Client: The target is NTP pyrophosphohydrolase from Actinomyces qiguomingii.

Target sequence: MIADQMQRQLTYPTYLTEGAYFSLGVQPLPEGVRFPDELADDDPERMRYMQAAGSNRAMTIEARVPDPDGSYVHYVLEREPVADPDRWMPLSWDNGSPEPYTIDLHPEEIFTGEQAVPVFRDYIINGQLPEPQLLRTIDV

Starting minibinder sequence: MEVREINAPVLLDGEVYRAEAVEGDRVRLEDGRSLPLSEVAFVPPDDDNVRVSAFENPSGAPVARVFWRYPDADFALWIVSEIPLERFLELLAR

The two are predicted to dock like this:
């Protein structure tokens, strides 16, 4: 059921769009925790999630995984291996700031909502990220 | 500082109050108190599985972060979604 709800929210033209929501993601929580703000500020589970940002026509997907040493790794996800590592294109959306929020991505790192669905299904159902060659580590 | 009049329920210390305005990064309650947005939770009507927090993003713009709890998974899973705070409050005012 939650995977079907995510599919609707990723693909509806009226949910992730200008003037409405600009991000959508999932966060697994420990048993007995009702809300994410109940976690201690230093709880490593605060660093475990997958999130899309942008619109149903063009979005980034990012994931964060806690590290055993108390840090984390942050990834930009890719639909397929990057063909040209020197090629970048902008993705922008309204995050509430006076100027559009803009990031630079490889073309293979921009998803439609339909392309994002199987990625989020695998994460929700199986707890799995894509293969390592589809993950670009970034500093955040 | 921008002031936006609103009419939205918030939870504070286990009790619900009516929020009357957002004033920059603060919310003003019907009893006159002014609190940081980070100290209140907006309560959507009729759904115990939803929580709304507000914060200022790194650019200084206020954002609502909405959590939906879906207990049908083996783990507690939250759908988390973000919307500019002004837009969220417009939806609540309908």
């Amino acid at each position: 059921m939650i995977a079907d709800q995510m599919q609707r929210q990723l693909t509806y033209p009226t949910y992730l769009t200008e003037g409405a929501y600009f991000s959508l993601g999932v966060q697994p929580l420990p048993e007995g925790v009702r809300f994410p703000d109940e976690l201690a500020d230093d709880d490593p589970e605060r660093m475990r999630y997958m999130q899309a940002a942008g619109s149903n026509r063009a979005m980034t997907i990012e994931a964060r995984v806690p590290d055993p040493d108390g840090s984390y790794v942050h990834y930009v996800l890719e639909r397929e291996p990057v063909a040209d590592p020197d090629r970048w294109m902008p993705l922008s959306w309204d995050n509430g700031s006076p100027e559009p929020y803009t990031i630079d991505l490889h073309p293979e790192e921009i998803f439609t909502g339909e392309q994002a669905v199987p990625v989020f299904r695998d994460y929700i159902i199986n707890g799995q990220l894509p293969e390592p060659q589809l993950l670009r580590t970034i500093d955040v | 500082m921008e002031v936006r009049e609103i009419n939205a329920p918030v939870l504070l210390d286990g009790e619900v109050y009516r929020a009357e305005a957002v004033e920059g990064d603060r919310v003003r309650l019907e009893d006159g108190r002014s609190l940081p947005l980070s100290e209140v939770a907006f309560v959507p009507p009729d759904d115990d599985n939803v929580r709304v927090s507000a914060f200022e993003n790194p650019s200084g713009a206020p954002v609502a972060r909405v959590f939906w709890r879906y207990p049908d998974a083996d783990f507690a899973l939250w759908i988390v979604s973000e919307i500019p705070l002004e837009r969220f409050l417009e939806l609540l005012a309908r």

Consultant: All structures and outcomes here come from computational predictions of the binding interface, not from measurements.

Client: What does S81Q do to the binder?

Consultant: It is expected to reduce affinity sharply. Ser81 sits in the binder strand that pairs with the target's strand, and hydrogen bonds to the target's Tyr15 and Ser23 backbone. Glutamine gives up those bonds for one to the target's Gln9. The site seems suited to a short hydroxyl side chain, which a longer amide cannot imitate.

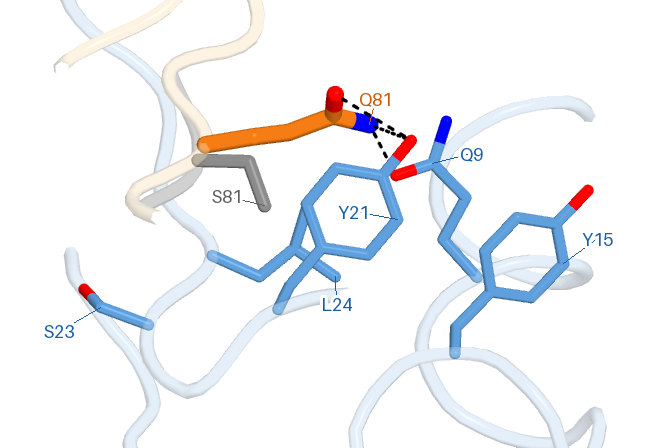
S81Q is shown with the old side chain in gray, the new in orange, and target residues Gln9, Tyr15, Tyr21, Ser23 and Leu24 in blue. Each close-up shows one of several predicted models, with close polar atoms joined by dashes; the text counts only contacts that most of the models share.

Client: And S81L+I83F, both on that strand?

Consultant: The modelled interaction gets weaker. Leu81 still touches the target's Tyr21 and Leu24, but cannot make serine's hydrogen bonds. Phe83 meets the target's Ala20 and Tyr21, as isoleucine does. The missing hydroxyl is a plausible cause, though the mutations are not separated.

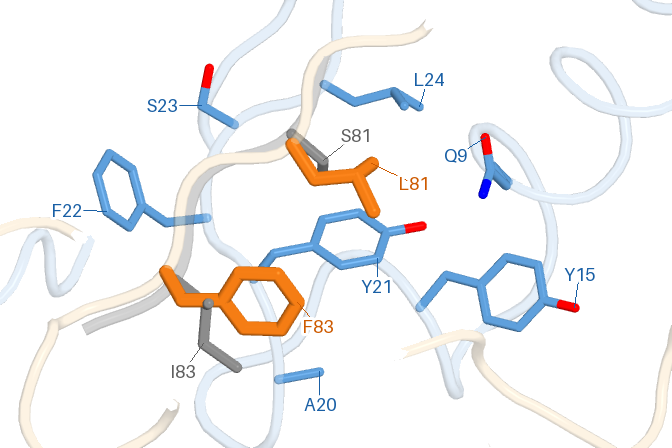
S81L+I83F is shown with target residues including Tyr15, Ala20, Tyr21 and Ser23.

Client: How does P84L fare?

Consultant: A large drop in affinity is predicted. Pro84, at the end of the pairing strand, rests against the target's Phe22 and Gly96. Leucine keeps only Gly96, and the binder's Ser81 loses its bond to the target backbone. Proline's compact ring probably both fits Phe22 and steadies the strand.

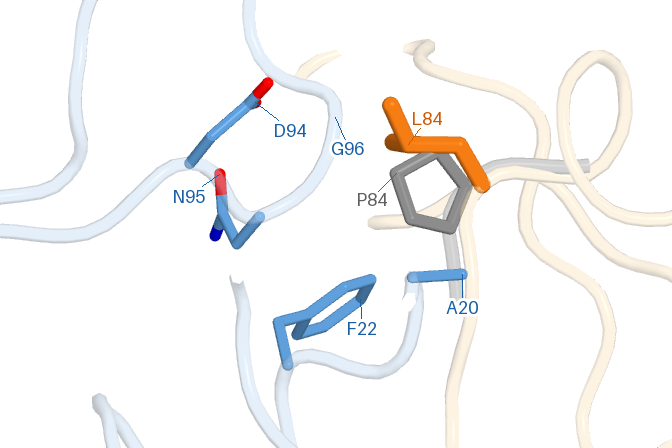
P84L is shown with target residues including Phe22 and Gly96.

Client: What about I79G+S81G?

Consultant: The modelled interaction becomes much weaker. Ile79, also on the pairing strand, normally leans on Ile2, Gln5 and Met6 in the target's first helix. Glycine loses those contacts, while Gly81 loses serine's hydrogen bonds. Glycines may also loosen the strand, and the blame cannot be divided.

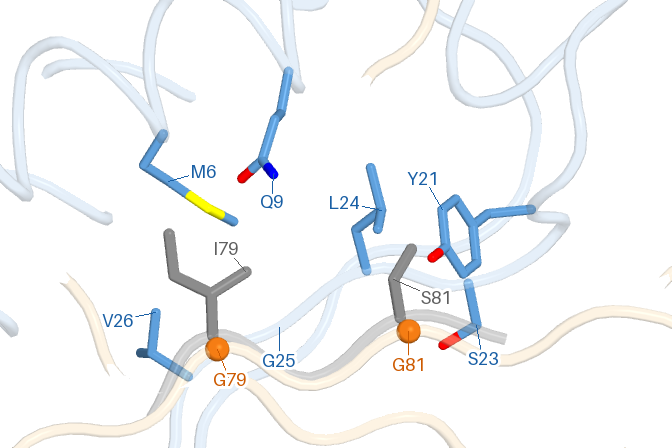
I79G+S81G is shown with target residues including Met6, Tyr21, Ser23 and Leu24.

Client: What happens with V63W+W78N?

Consultant: This mutant is expected to reduce affinity greatly, and its position on the target is too uncertain to read contacts from. In the working design, Val63, on the neighbouring strand, touches the target's Phe22. Trp78, on the pairing strand, lies against the target's Leu29, Arg34, Phe35 and Pro36 and hydrogen bonds to the Arg34 backbone. Asparagine could hardly cover that surface, but tryptophan at 63 might also crowd the interface.

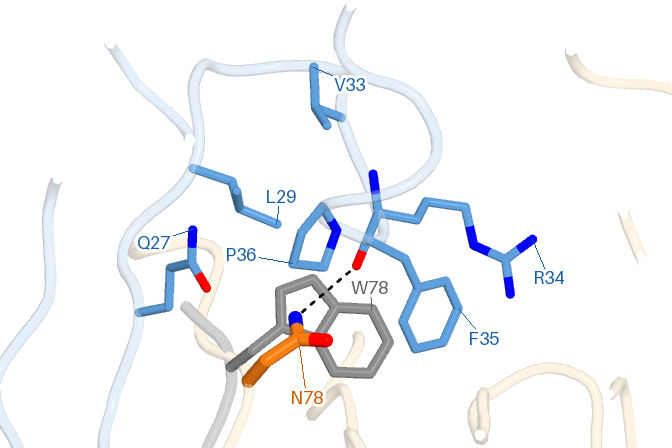
W78N is shown with target residues including Leu29, Arg34, Phe35 and Pro36.

Client: Does V80Y change anything?

Consultant: Predicted affinity stays about the same. Val80 pairs through its backbone with the target's Gly25. Tyrosine preserves this, adds contact with the target's Gly25 and Val26, and hydrogen bonds to its Gln51. Small losses elsewhere may offset these additions, so the working design keeps valine.

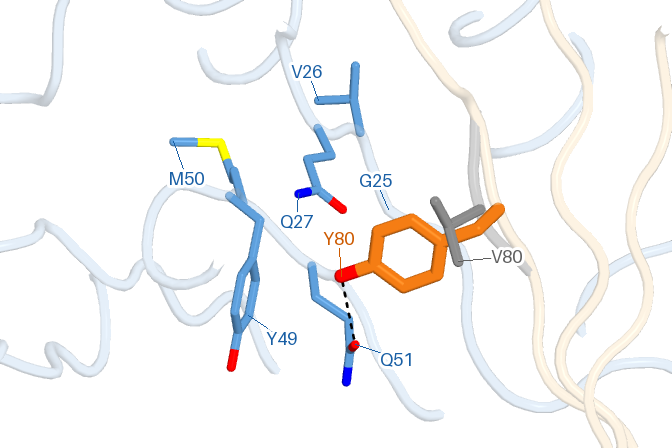
V80Y is shown with target residues including Gly25, Val26 and Gln51.

Client: And A76P+L77Q?

Consultant: The pair is expected to reduce affinity. In the loop before the pairing strand, Pro76 retains alanine's backbone bond to the target's Leu29. Leu77, on the strand, sits among the target's Ile2, Pro28 and Ile124. Glutamine bonds to the Ile124 backbone but loses Ile2. An amide may suit this greasy patch poorly, although proline could contribute too.

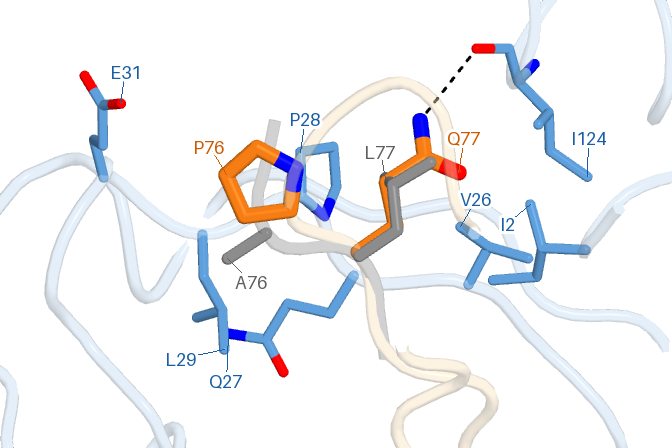
A76P+L77Q is shown with target residues including Ile2, Pro28, Leu29 and Ile124.

Client: What comes of V63Y+I83V?

Consultant: A much weaker modelled interaction. Tyr63 still meets the target's Phe22, while the shorter Val83 keeps the target's Tyr21 but loses Ala20. The binder's Ser81 also loses its bond to the target's Ser23 backbone. Extra bulk at 63 might displace this end of the interface, but neither mutation is isolated.

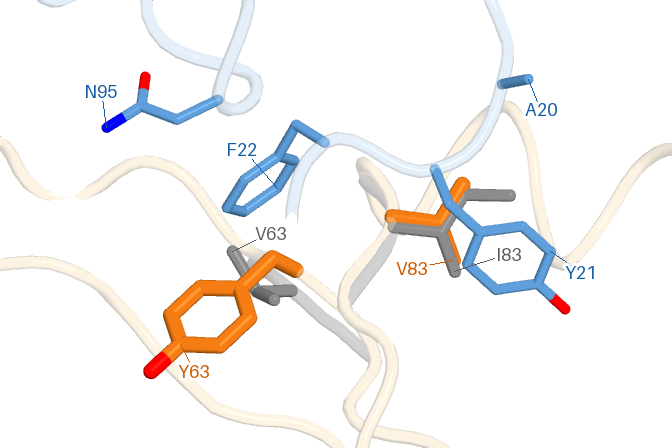
V63Y+I83V is shown with target residues Ala20, Tyr21, Phe22 and Asn95.

Client: How about V80W?

Consultant: The modelled interaction is essentially unchanged. Tryptophan keeps the backbone bond to the target's Gly25 and spreads over its Val26 and Gln51. As with tyrosine, there appears to be room for a ring but no net reward, so valine stays.

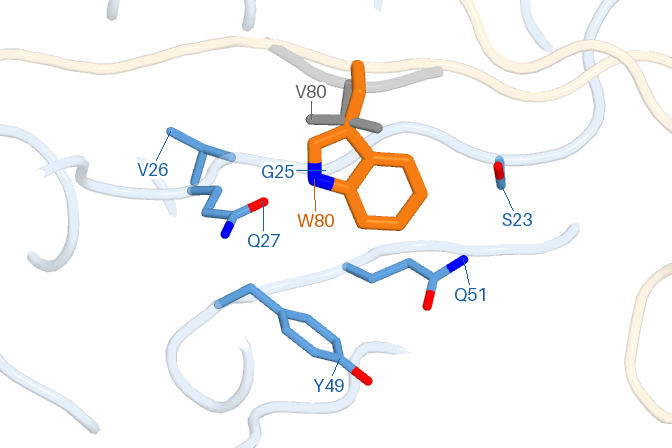
V80W is shown with target residues including Gly25, Val26 and Gln51.

Client: What does L77K+I79A do?

Consultant: It is expected to leave affinity roughly where it is. Lys77 leaves leucine's hydrophobic patch, touching the target's Leu29 and pairing with its Gln27 backbone. Ala79 only grazes the target. Elsewhere, the binder's Tyr70 gains a bond to the target's Gln5, and its Asp74 reaches the target's Ile125. These may compensate, but the contacts do not fully explain the tolerance. Neither mutation is kept.

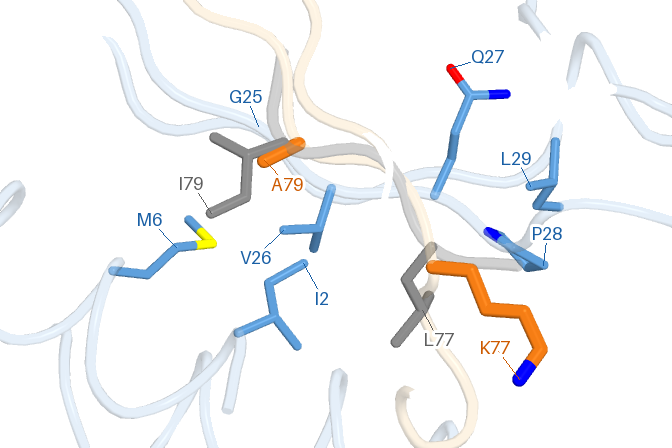
L77K+I79A is shown with target residues including Ile2, Gln27, Pro28 and Leu29.

Client: And I79P+L91R?

Consultant: Predicted affinity falls. Pro79 retains the target's Ile2 but loses Gln5 and Met6, and proline generally fits poorly within a strand. Leu91, in the binder's helix, has no consistent target contact, and arginine there merely brushes the target's Tyr21. Either mutation could be responsible.

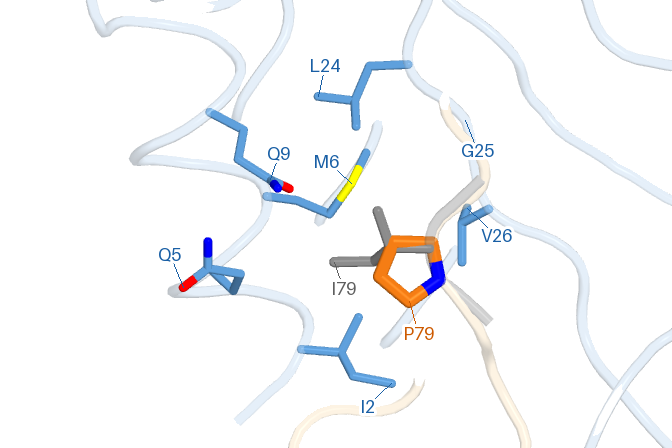
I79P is shown with target residues including Ile2, Gln5 and Met6.

Client: What about V50I+P84L?

Consultant: The modelled interaction weakens. Leu84 again loses the target's Phe22, while strand residue 50 goes from grazing the target's Phe35 to having no stable contact. The drop is smaller than with P84L alone, though Ile50's contacts do not show why.

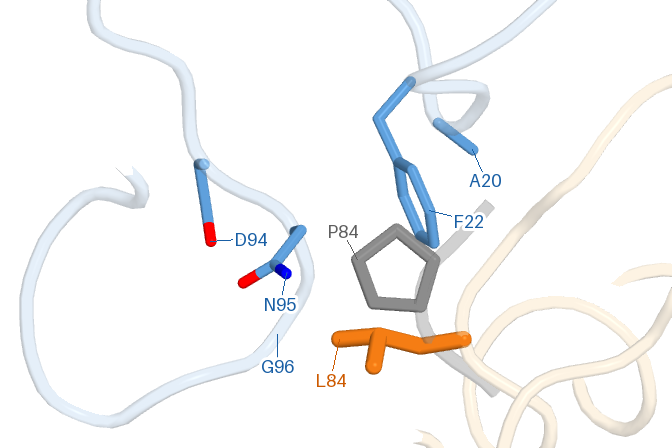
P84L is shown with target residues including Phe22, Asn95 and Gly96.

Client: How does L77F do?

Consultant: It is expected to enhance affinity. Phenylalanine keeps leucine's contacts with the target's Ile2, Pro28 and Ile124, and extends to Val26, Gln27 and Tyr123. The broad ring probably fills the hydrophobic patch between the target's strand and helices more completely. This mutant becomes the working design.

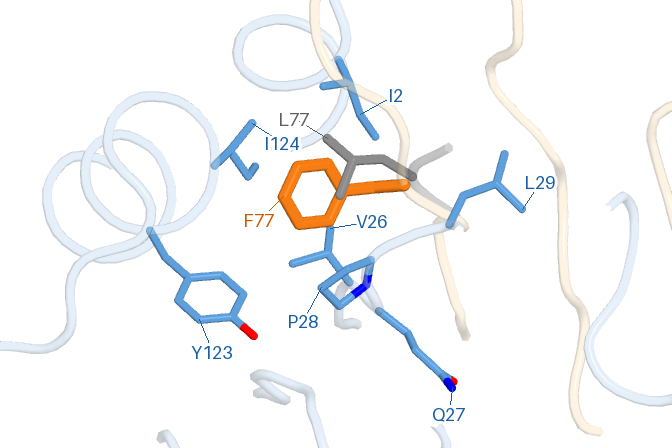
L77F is shown with target residues including Ile2, Val26, Pro28, Tyr123 and Ile124.

Client: On that working design, what does R51I+E82N do?

Consultant: The modelled interaction gets weaker. Replacing Arg51, on a binder strand, removes a salt bridge to the target's Asp37. Glu82, on the pairing strand, makes backbone bonds to the target's Phe22 and Ser23 and also bonds to Gln51. Asn82 pairs with the target's Ala20 instead, and the binder shifts position. The original residues may help hold the alignment, but their roles are not separated.

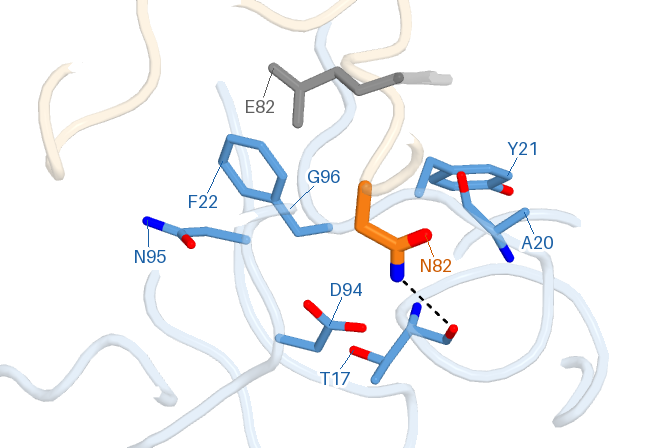
E82N is shown with the old binder overlaid on the new pose, near target residues including Ala20, Tyr21, Phe22 and Asn95.

Client: And D48T?

Consultant: No real change in affinity is predicted. In the working design, this loop residue only skims the target's Phe35, and threonine does likewise. Its side chain seems to matter little, and Asp48 stays.

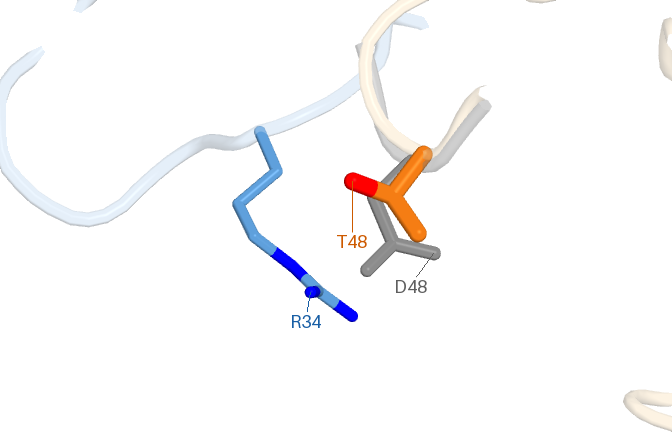
D48T is shown with target residue Arg34.

Client: What happens with I79L+R87Y?

Consultant: The pair is expected to reduce affinity substantially. Leu79 keeps the target's Ile2 but loses Gln5 and Met6. In the binder's helix, Tyr87 touches the target's Ala20, whereas arginine touches Gly19. The binder's Ser81 also loses its hydrogen bonds. Since a mutant containing Ala79 is tolerated, that disturbance may matter more than the lost contacts at 79.

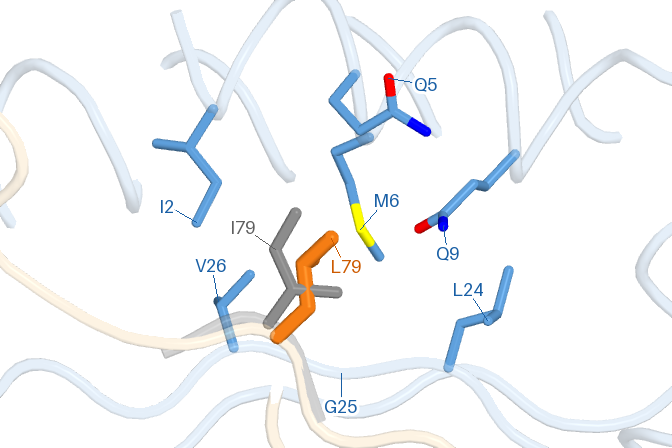
I79L is shown with target residues including Ile2, Gln5 and Met6.

Client: What about S59Q+F75E?

Consultant: The modelled interaction gets stronger. Both positions are in loops. Ser59 scarcely reaches the target's Ser97, whereas the longer glutamine hydrogen bonds to the target's Asn95 and lies against Tyr101. Phe75 has no lasting contact, but glutamate meets the target's Met1, Ile2 and Ile124 and bonds to the Ile2 backbone. A carboxylate plausibly suits the exposed backbone amides at the start of that helix. Neither mutation can take sole credit, and both enter the working design.

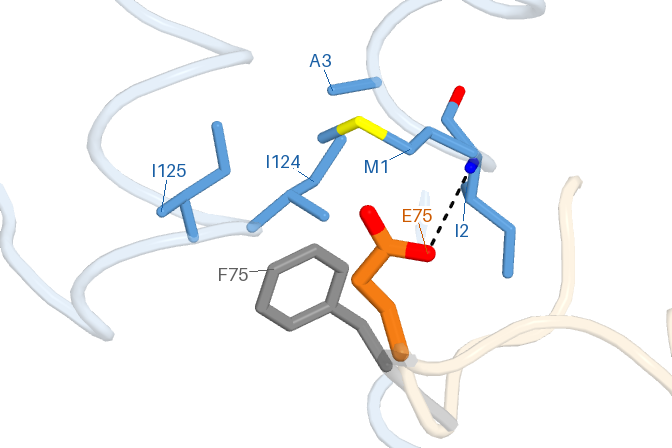
F75E is shown with target residues including Met1, Ile2 and Ile124.

Client: And F77L, with those in place?

Consultant: Restoring leucine is expected to reduce affinity. It keeps the target's Ile2, Gln27, Pro28 and Ile124 but loses Val26 and Tyr123. This supports the idea that the ring's extra reach matters, so Phe77 stays.

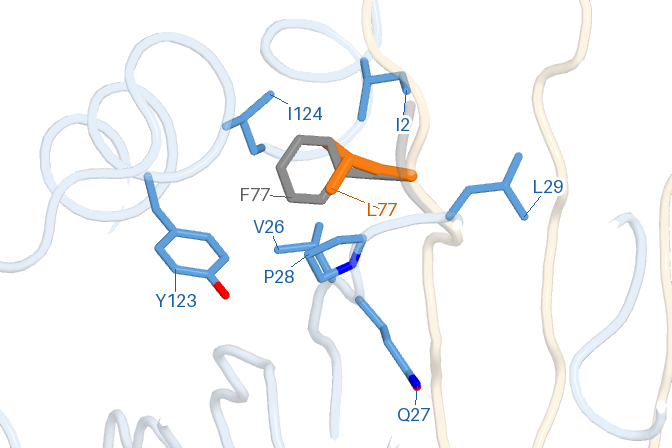
F77L is shown with target residues including Val26, Pro28, Tyr123 and Ile124.

Client: What does A76G+L91R do?

Consultant: It weakens the modelled interaction. Gly76 keeps the backbone bond to the target's Leu29, Arg91 only brushes the target's Gly19 to Tyr21, and the binder's Phe67 loses the target's Phe35. These contacts explain little. Glycine may loosen the loop, or arginine may unsettle the binder's helix.

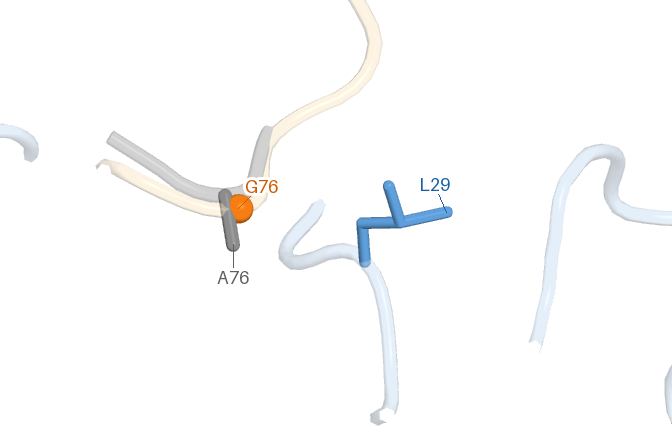
A76G is shown with target residue Leu29.

Client: Which design is best overall?

Consultant: The one carrying S59Q+F75E+L77F. Its interface is confidently modelled, and its predicted affinity is far higher than the starting design's.

Final sequence: MEVREINAPVLLDGEVYRAEAVEGDRVRLEDGRSLPLSEVAFVPPDDDNVRVSAFENPQGAPVARVFWRYPDADEAFWIVSEIPLERFLELLAR

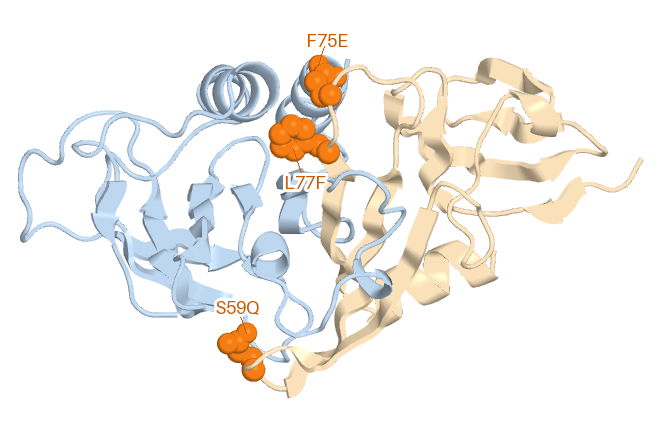
The final complex shows the target in pale blue and the binder in pale orange, with side chains that differ from the start as orange spheres.

Client: So what does this target want from a binder?

Consultant: The predictions favor a binder whose residues 76 to 82 pair backbone to backbone with the target's Phe22 to Leu29. Along that stretch, they favor phenylalanine at 77 for the hydrophobic patch around the target's Tyr123 and Ile124, and a small hydroxyl at 81 for its Tyr15 and Ser23. Just beyond, proline at 84 suits the target's Phe22. These preferences have support from single mutations.

Paired mutations suggest keeping the binder's broad Trp78 against the target's Arg34 to Pro36 loop, a compact Val63, Arg51 for the salt bridge and Glu82 for its hydrogen bonds. They also favor Gln59 and Glu75 together, as polar loop residues long enough to reach the target's Asn95 and first helix. Isoleucine fits at 79, though it may be dispensable.

The predictions argue against larger side chains at 81, leucine at 84, and glycine or proline within the pairing strand. Aromatic rings at 80 and threonine at 48 are tolerated but bring no expected gain in affinity.